This site asks a binder to solve two chemical problems at once. Its strands and loops present aromatic and aliphatic side chains that favor burial, mixed with charged groups and backbone atoms that need hydrogen-bond partners once water is displaced. The target is a bacterial DUF3859 domain-containing protein, possibly a single domain of it, and the binder is a nanobody.

Target sequence: MAKKKPDVSMHSHGLYDGWDRESKDLPNLVKITTEIETALDVEFGYILRIRNARNSKITFRIEHPPFKGPGGGIAPPFVGELYVKTNDFRFFLGDTIWAPVEDKRGEWRLITWLDGEKVADKTLTMV

Starting nanobody: QVQLVESGGGVVQTGDSLMLSCTVSGHISENNTMGWFRQTPRKQREFVAAIVVKDDMLIYGNSVKGRFTVSRDNAKNMVYLRMNSLKPEDTAVYFCAVKLTPKRQWHLPEKYDYWGQGTQVTVSS

A model of the two together, with the target as the first chain:
């Protein structure tokens, strides 16, 4: 059989909730938006739908406002990776606001690559 | 109840490699996030690395990017932290921890539900 081409789409973005200890699902979308009120425990990001790409490598970066890390300097971007598990795969990238809340206000840029090709580059503004 | 026991710490030289192990009592659930943190005196716990069991998402802290790797062996209820190219600034007590949800709060120590006792890593110049 001929191999189908990978297909990546942004399923949703914005404000999420609904994780629990027993959940097997991705977080629930609450509101599609690029502007989210900054408050403790607010979860934001995007969900990508990735088809025909089982075993491809996802890498990502989260660029955030210049809050301080444990050593007192500006915390760097968060980076990470995973492999696509199925040929119809959903991937949530995001974060949850923590104390102190004020220094998390601003632009959060969420970038995803699939086998080195950029497939998402979304900026969410915590207002 | 989950109990965590770290092992593999010790005294090594700059440039050495070391592998820490975390034995998890009970079952590692697909909803868990397994994290590694480290702490020096008078500092807050620093996020080192995490693995989200549900999708095997790996996340790394700034100071260990490219040098450390987190992995797991679910059959053995083990989580590992492989540390390469060790530097004196990596000297710390290293803790394994479990967060009971896959929620993206991997870097926040206060969101982790169970903690190990820690293992000392000392890197000599």
């Amino acid at each position: 059989m001929a191999k189908k081409k990978p297909d990546v789409s942004m399923h949703s973005h914005g404000l999420y909730d609904g994780w629990d200890r027993e959940s097997k699902d991705l977080p629930n979308l609450v509101k599609i938006t690029t502007e989210i009120e900054t408050a403790l425990d607010v979860e934001f990001g995007y969900i990508l739908r990735i088809r025909n790409a089982r075993n491809s490598k996802i890498t990502f970066r989260i660029e955030h406002p210049p809050f301080k890390g444990p050593g007192g300097g500006i915390a760097p971007p968060f980076v990470g990776e995973l492999y696509v598990k199925t040929n119809d795969f959903r991937f949530f990238l995001g974060d949850t606001i923590w104390a102190p809340v004020e220094d998390k206000r601003g632009e959060w840029r969420l970038i995803t690559w699939l086998d080195g090709e950029k497939v998402a580059d979304k900026t969410l503004t915590m207002v | 109840q989950v109990q965590l026991v770290e092992s593999g710490g010790g005294v090594v030289q700059t440039g050495d490699s070391l592998m820490l192990s975390c034995t998890v009592s009970g079952h590692i659930s697909e909803n868990n996030t397994m994290g590694w943190f480290r702490q020096t005196p008078r500092k807050q716990r620093e996020f080192v690395a995490a693995i989200v069991v549900k999708d095997d998402m790996l996340i790394y802290g700034n100071s260990v990017k490219g040098r450390f790797t987190v992995s797991r062996d679910n059959a053995k209820n083990m989580v590992y932290l492989r540390m390469n190219s060790l530097k004196p600034e990596d000297t710390a007590v290293y803790f394994c921890a479990v967060k009971l949800t896959p929620k993206r709060q991997w870097h926040l120590p206060e969101k982790y539900d169970y903690w190990g006792q820690g293992t000392q890593v000392t890197v000599s110049s």

Nothing here is measured in a laboratory: the structures and the effect of each change are computed predictions. Residues are numbered sequentially along each chain, without an antibody numbering scheme. Replacements are always in the binder, and each step is compared with the baseline, the best design up to that point.

## Step 1: L100P

L100P, in CDR3, is predicted to weaken binding. The leucine rests against target R21, whereas proline keeps no steady contact. Binder K103 also loses target T96, although binder R104 gains target D95. Proline restricts the backbone, so it may disturb the loop as well as remove a contact. The starting design remains the baseline.

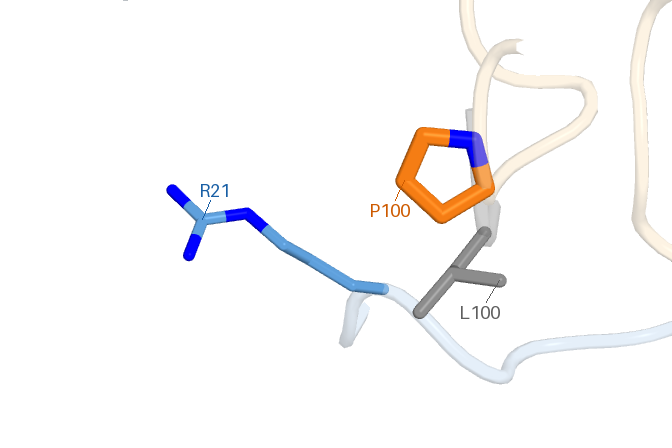
L100P is shown with target R21, with the old side chain gray, the new one orange and target residues blue. Only one of the repeated predictions is pictured each time, with dashes for its possible hydrogen bonds; the description keeps to bonds found in a majority of the models.

## Step 2: R104S

R104S, also in CDR3, scores above the baseline. The arginine lies along target F92 and G94 and hydrogen-bonds to the F92 backbone. Serine instead touches target D95 and hydrogen-bonds to E43 and to both the side chain and backbone of T96. A short polar group seems to fit among these partners better than a long, flexible cation. R104S is carried forward.

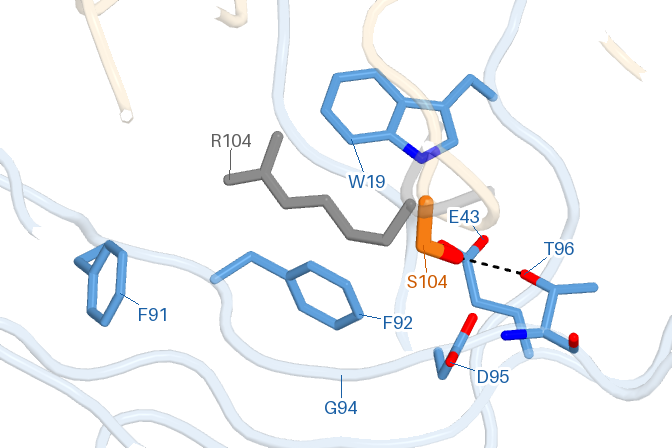
R104S is shown with target residues including E43, F92, G94, D95 and T96.

## Step 3: D56Q, I59L and S104Q

Together, D56Q and I59L in CDR2 and S104Q in CDR3 are expected to reduce affinity. Neutral Q56 gives up the salt bridge to target K85. Q104 touches target W19 but loses the serine's hydrogen bonds to E43 and T96. L59 makes firmer contact with target F60 than isoleucine does. Either polar loss could outweigh that gain, and all three replacements are dropped.

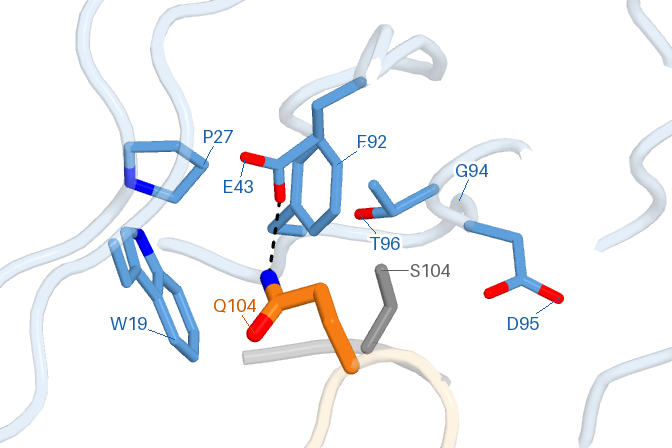
S104Q is shown with target residues including W19, E43, D95 and T96.

## Step 4: S104N

S104N scores about level with the baseline. Asparagine keeps the hydrogen bonds to the target's E43 and T96 side chains and the contact with D95. The bond to the T96 backbone disappears, as does the contact between binder W106 and target F78. Another compact polar residue can apparently do much the same job, but serine stays.

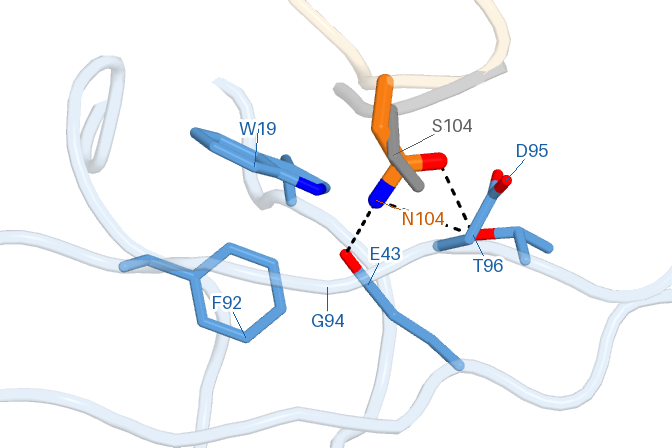
S104N is shown with target residues including E43, D95 and T96.

## Step 5: D56E, M57I and L108A

Combining D56E and M57I in CDR2 with L108A in CDR3 is predicted to weaken binding greatly. The complex can no longer be modelled reliably, so the new contacts are unknown. In the baseline, D56 pairs with target K85, M57 lies against target F60 and L82, and L108 meets target W98. Branching at 57 or shortening at 108 could spoil hydrophobic packing, but the effects cannot be separated. None is kept.

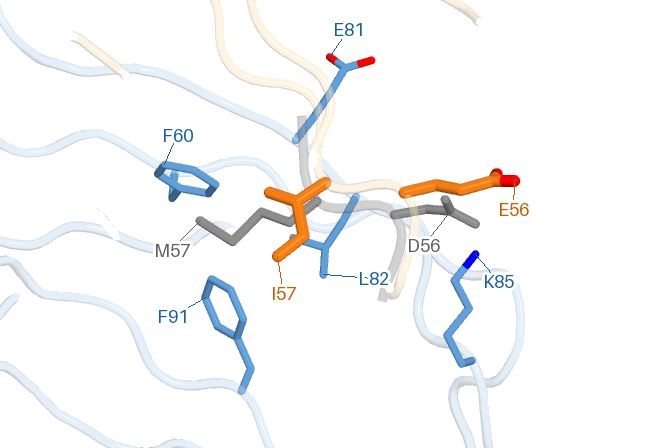
M57I and D56E are shown with target F60, E81, L82, K85 and F91.

## Step 6: I59Q, K103R and S104Y

The design with I59Q, K103R and S104Y scores far below the baseline. Position 59 still only grazes the target, and R103 touches target W19 as lysine does. Y104 trades the hydrogen bonds to target E43 and T96 for contact with F92. Binder D55 and W106 lose target L82 and F78 respectively, and binder H107 loses its hydrogen bond to target D95. The bulky ring may displace the loop, though the other replacements could contribute. The set is discarded.

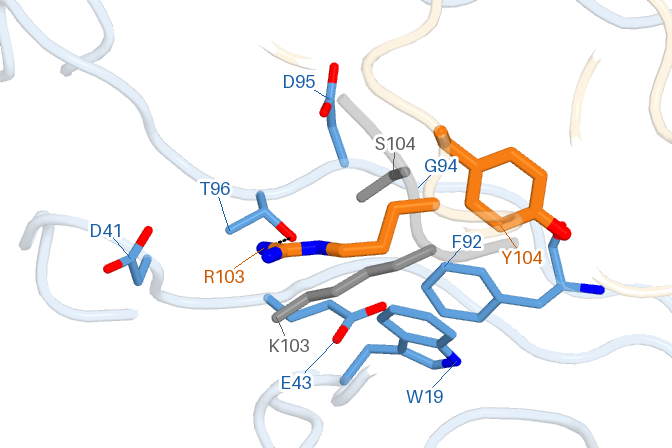
S104Y and K103R are shown with target residues including W19, E43, F92 and T96.

## Step 7: K54N, T101I and K103F

K54N in CDR2, with T101I and K103F in CDR3, is expected to reduce affinity. Position 54 remains at the fringe, near target K24. I101 settles against target R21, F103 adds target F92 to its W19 contact, and binder M57 gains target F91. These added contacts do not explain the decline. Removing two positive charges near an acidic surface is one possible cause. The baseline is unchanged.

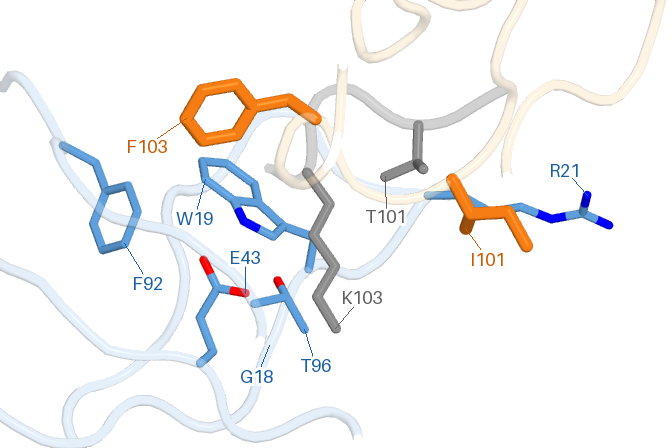
K103F and T101I are shown with target residues including W19, R21 and F92.

## Step 8: L108F

With L108F, affinity is expected to fall sharply. Leucine contacts only target W98, while phenylalanine also reaches F67, G69 and P70. However, binder Y60 loses its backbone hydrogen bond with target V79, binder K65 leaves V79, and binder S104 swaps a hydrogen bond to target T96 for one to D95. The rigid ring seems to make room by shifting the whole binder, so its local gains cost contacts elsewhere. Leucine is retained.

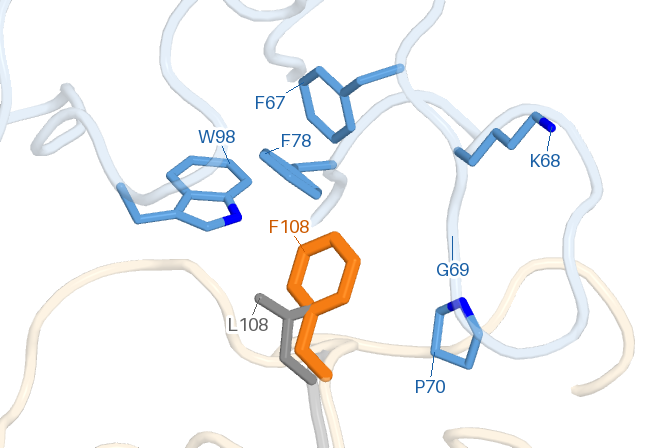
L108F is shown with target residues including F67, G69, P70 and W98, with the old binder laid onto the new pose.

## Step 9: K54T

K54T scores below the baseline. Lysine only brushes target K24 and D25 here, and threonine sits more closely against K24. Binder N31 and T101 gain contacts around target R21, while binder S104 loses target D95. The contacts give no clear explanation, although a positive charge near target D25 may help even without close pairing. Lysine stays.

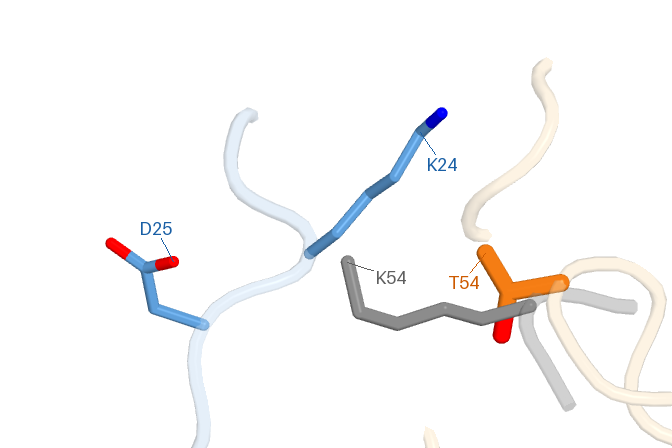
K54T is shown with target K24 and D25.

## Step 10: D55V, K103H and H107M

D55V in CDR2, together with K103H and H107M in CDR3, is predicted to weaken binding. V55 keeps target L82 and adds F89, while H103 keeps target W19 and adds a hydrogen bond to E43. M107 still lies against target F78 and W98 but lacks the histidine's hydrogen bond to D95. That loss, or the reduced charge at 103, may be responsible. None of the three is carried forward.

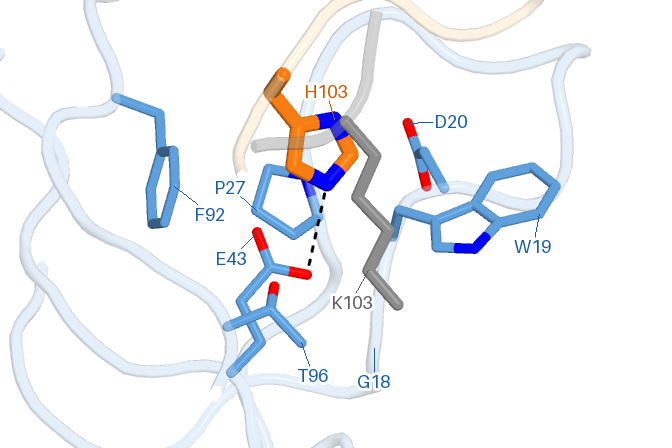
K103H is shown with target residues including W19 and E43.

## Step 11: L108Y

L108Y scores far below the baseline. Tyrosine keeps the leucine's contact with target W98 and adds P70. Meanwhile, binder D55 loses target L82, binder W106 loses target F78, and binder S104 loses a hydrogen bond to target T96. As with phenylalanine, an aromatic ring here appears to unsettle other parts of the interface. It is not kept.

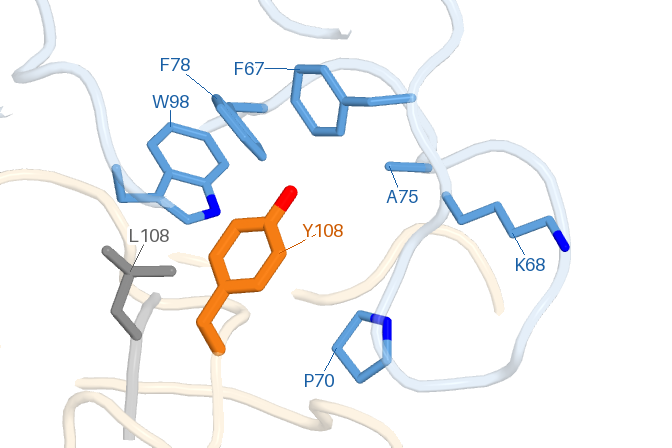
L108Y is shown with target residues including P70, F78 and W98.

## Step 12: D56E, T101S and L108M

The combination of D56E, T101S and L108M is predicted to strengthen binding. E56 preserves the salt bridge with target K85, and S101 gives up only faint contacts with target W19 and R21. M108 touches target T96 as well as W98, perhaps because an unbranched chain adapts where a ring cannot.

Nearby, binder K103 gains a hydrogen bond to the backbone of target D41. Binder S104 loses its bond to the target's T96 side chain, but its own backbone now bonds to target E43 and the T96 backbone. No single replacement can take the credit, and all three enter the new baseline.

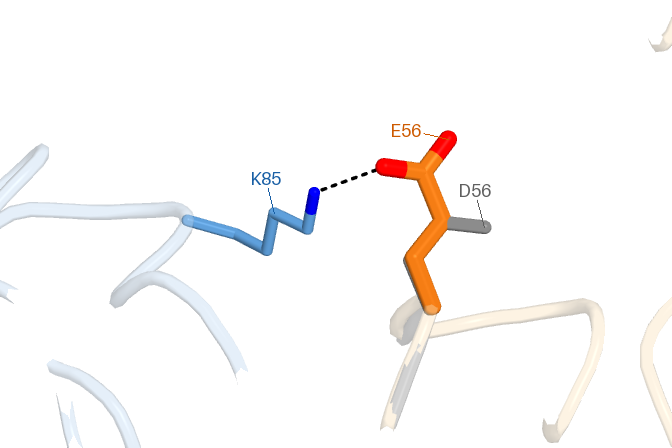
D56E is shown with target K85.

## Step 13: K103R

On its own, K103R is expected to reduce affinity substantially. Lysine bonds to the target's D41 backbone and lies against E43 and T96. Arginine forms a salt bridge with E43 but turns toward target G18, W19 and P27. Binder S104 loses its backbone bond to target E43, and binder K54 loses its salt bridge with target D25. The charge is unchanged, so the broader guanidinium group probably fits poorly where lysine sits. K103 remains.

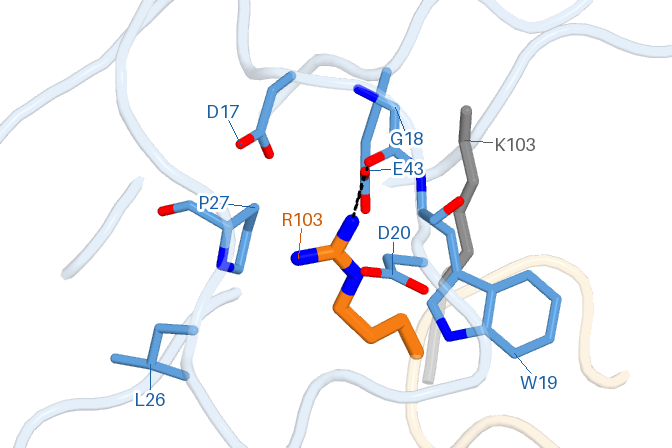
K103R is shown with target residues including G18, W19, P27 and E43.

## Step 14: P102R

P102R, in CDR3, is predicted to weaken binding markedly. Arginine keeps the proline's contact with target W19 and also reaches K24, hydrogen-bonding to its backbone, but binder K103 loses target T96. Proline may hold the loop in a shape that positions its neighbors, and the added charge near target K24 may also be unfavorable. The baseline keeps proline.

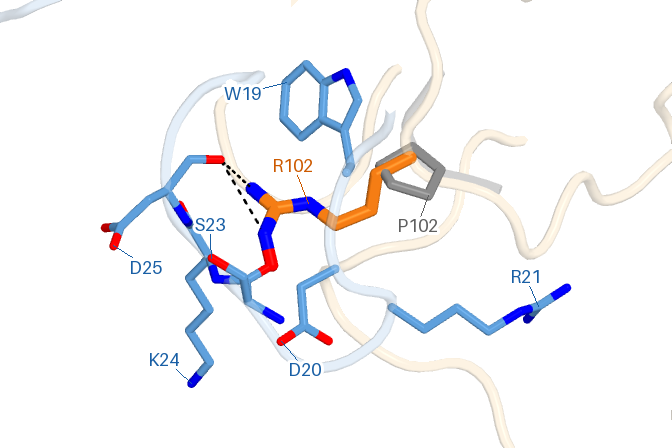
P102R is shown with target residues including W19 and K24.

## Step 15: K54R

K54R leaves predicted affinity about the same. Lysine forms a salt bridge with target D25 in this baseline, whereas arginine lies against target W19. That particular bridge therefore seems replaceable. Given the lower results with threonine and the asparagine-containing design, a long, positive side chain may be what matters. Lysine is retained.

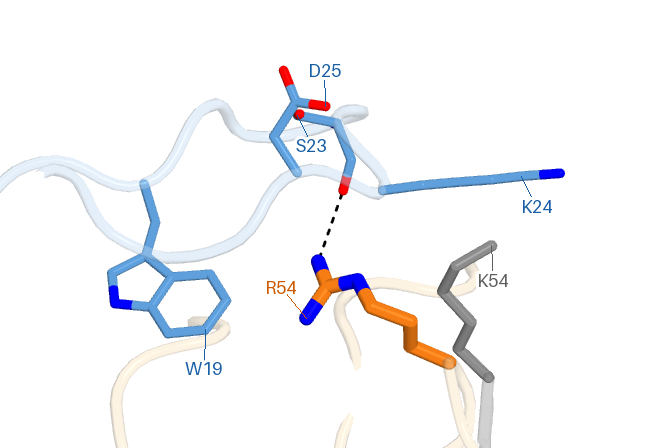
K54R is shown with target W19, S23, K24 and D25.

## Step 16: L58K, K103R and M108L

L58K in CDR2, combined with K103R and M108L, scores below the baseline. K58 keeps the backbone hydrogen bond with target E81, which needs no particular side chain. R103 again leaves the target's D41 and T96 for W19, P27 and a salt bridge with E43. L108 loses target T96, and binder E56 loses its bridge to target K85, although binder Q105 gains hydrogen bonds to target D95 and T96. Arginine at 103 is a likely contributor, given step 13. The set is dropped.

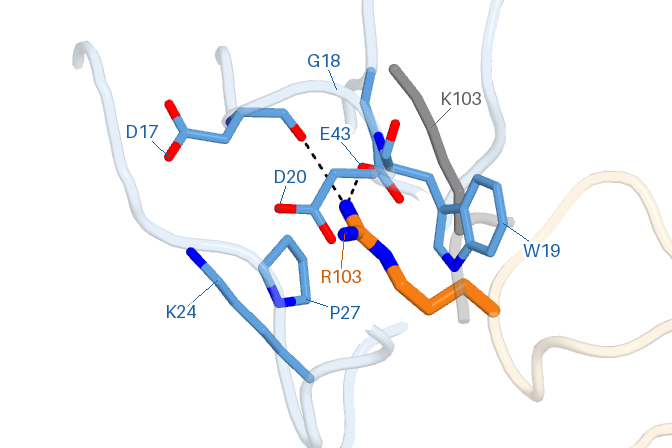
K103R is shown with target residues including D17, W19, P27 and E43.

## What this target wants from a binder

The best design is the baseline from step 12, which carries D56E, T101S, R104S and L108M and scores far above the start, with a confidently modelled interface.

Final nanobody: QVQLVESGGGVVQTGDSLMLSCTVSGHISENNTMGWFRQTPRKQREFVAAIVVKDEMLIYGNSVKGRFTVSRDNAKNMVYLRMNSLKPEDTAVYFCAVKLSPKSQWHMPEKYDYWGQGTQVTVSS

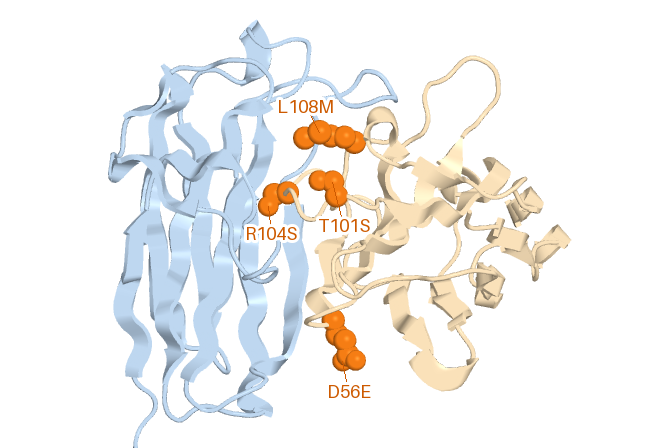
The final complex is shown with the target pale blue, the binder pale orange and the side chains that differ from the start as orange spheres.

In CDR3, the predictions favor a small polar residue at 104, serine or asparagine, to hydrogen-bond with target E43 and T96. They also favor proline at 102 against target W19, lysine at 103 reaching the target's D41 backbone, and a flexible, nonaromatic hydrophobic residue at 108 beside target W98. Binder W106 and H107 cover target F78, with H107 also bonding to D95, though neither is tested alone.

In and around CDR2, the backbone at binder 58 and 60 pairs with target E81 and V79, while binder M57 meets target F60, L82 and F91. The predictions favor a long, positive residue at 54. They are also consistent with keeping an acid at 56, opposite target K85, though that position only changes in combinations.

The changes to avoid are aromatic rings at 108, arginine at 102 or 103, proline at 100, threonine at 54, and probably long or bulky residues at 104. At this site, extra contacts from one side chain often come with lower predicted affinity when the hydrogen bonds and packing elsewhere are disturbed.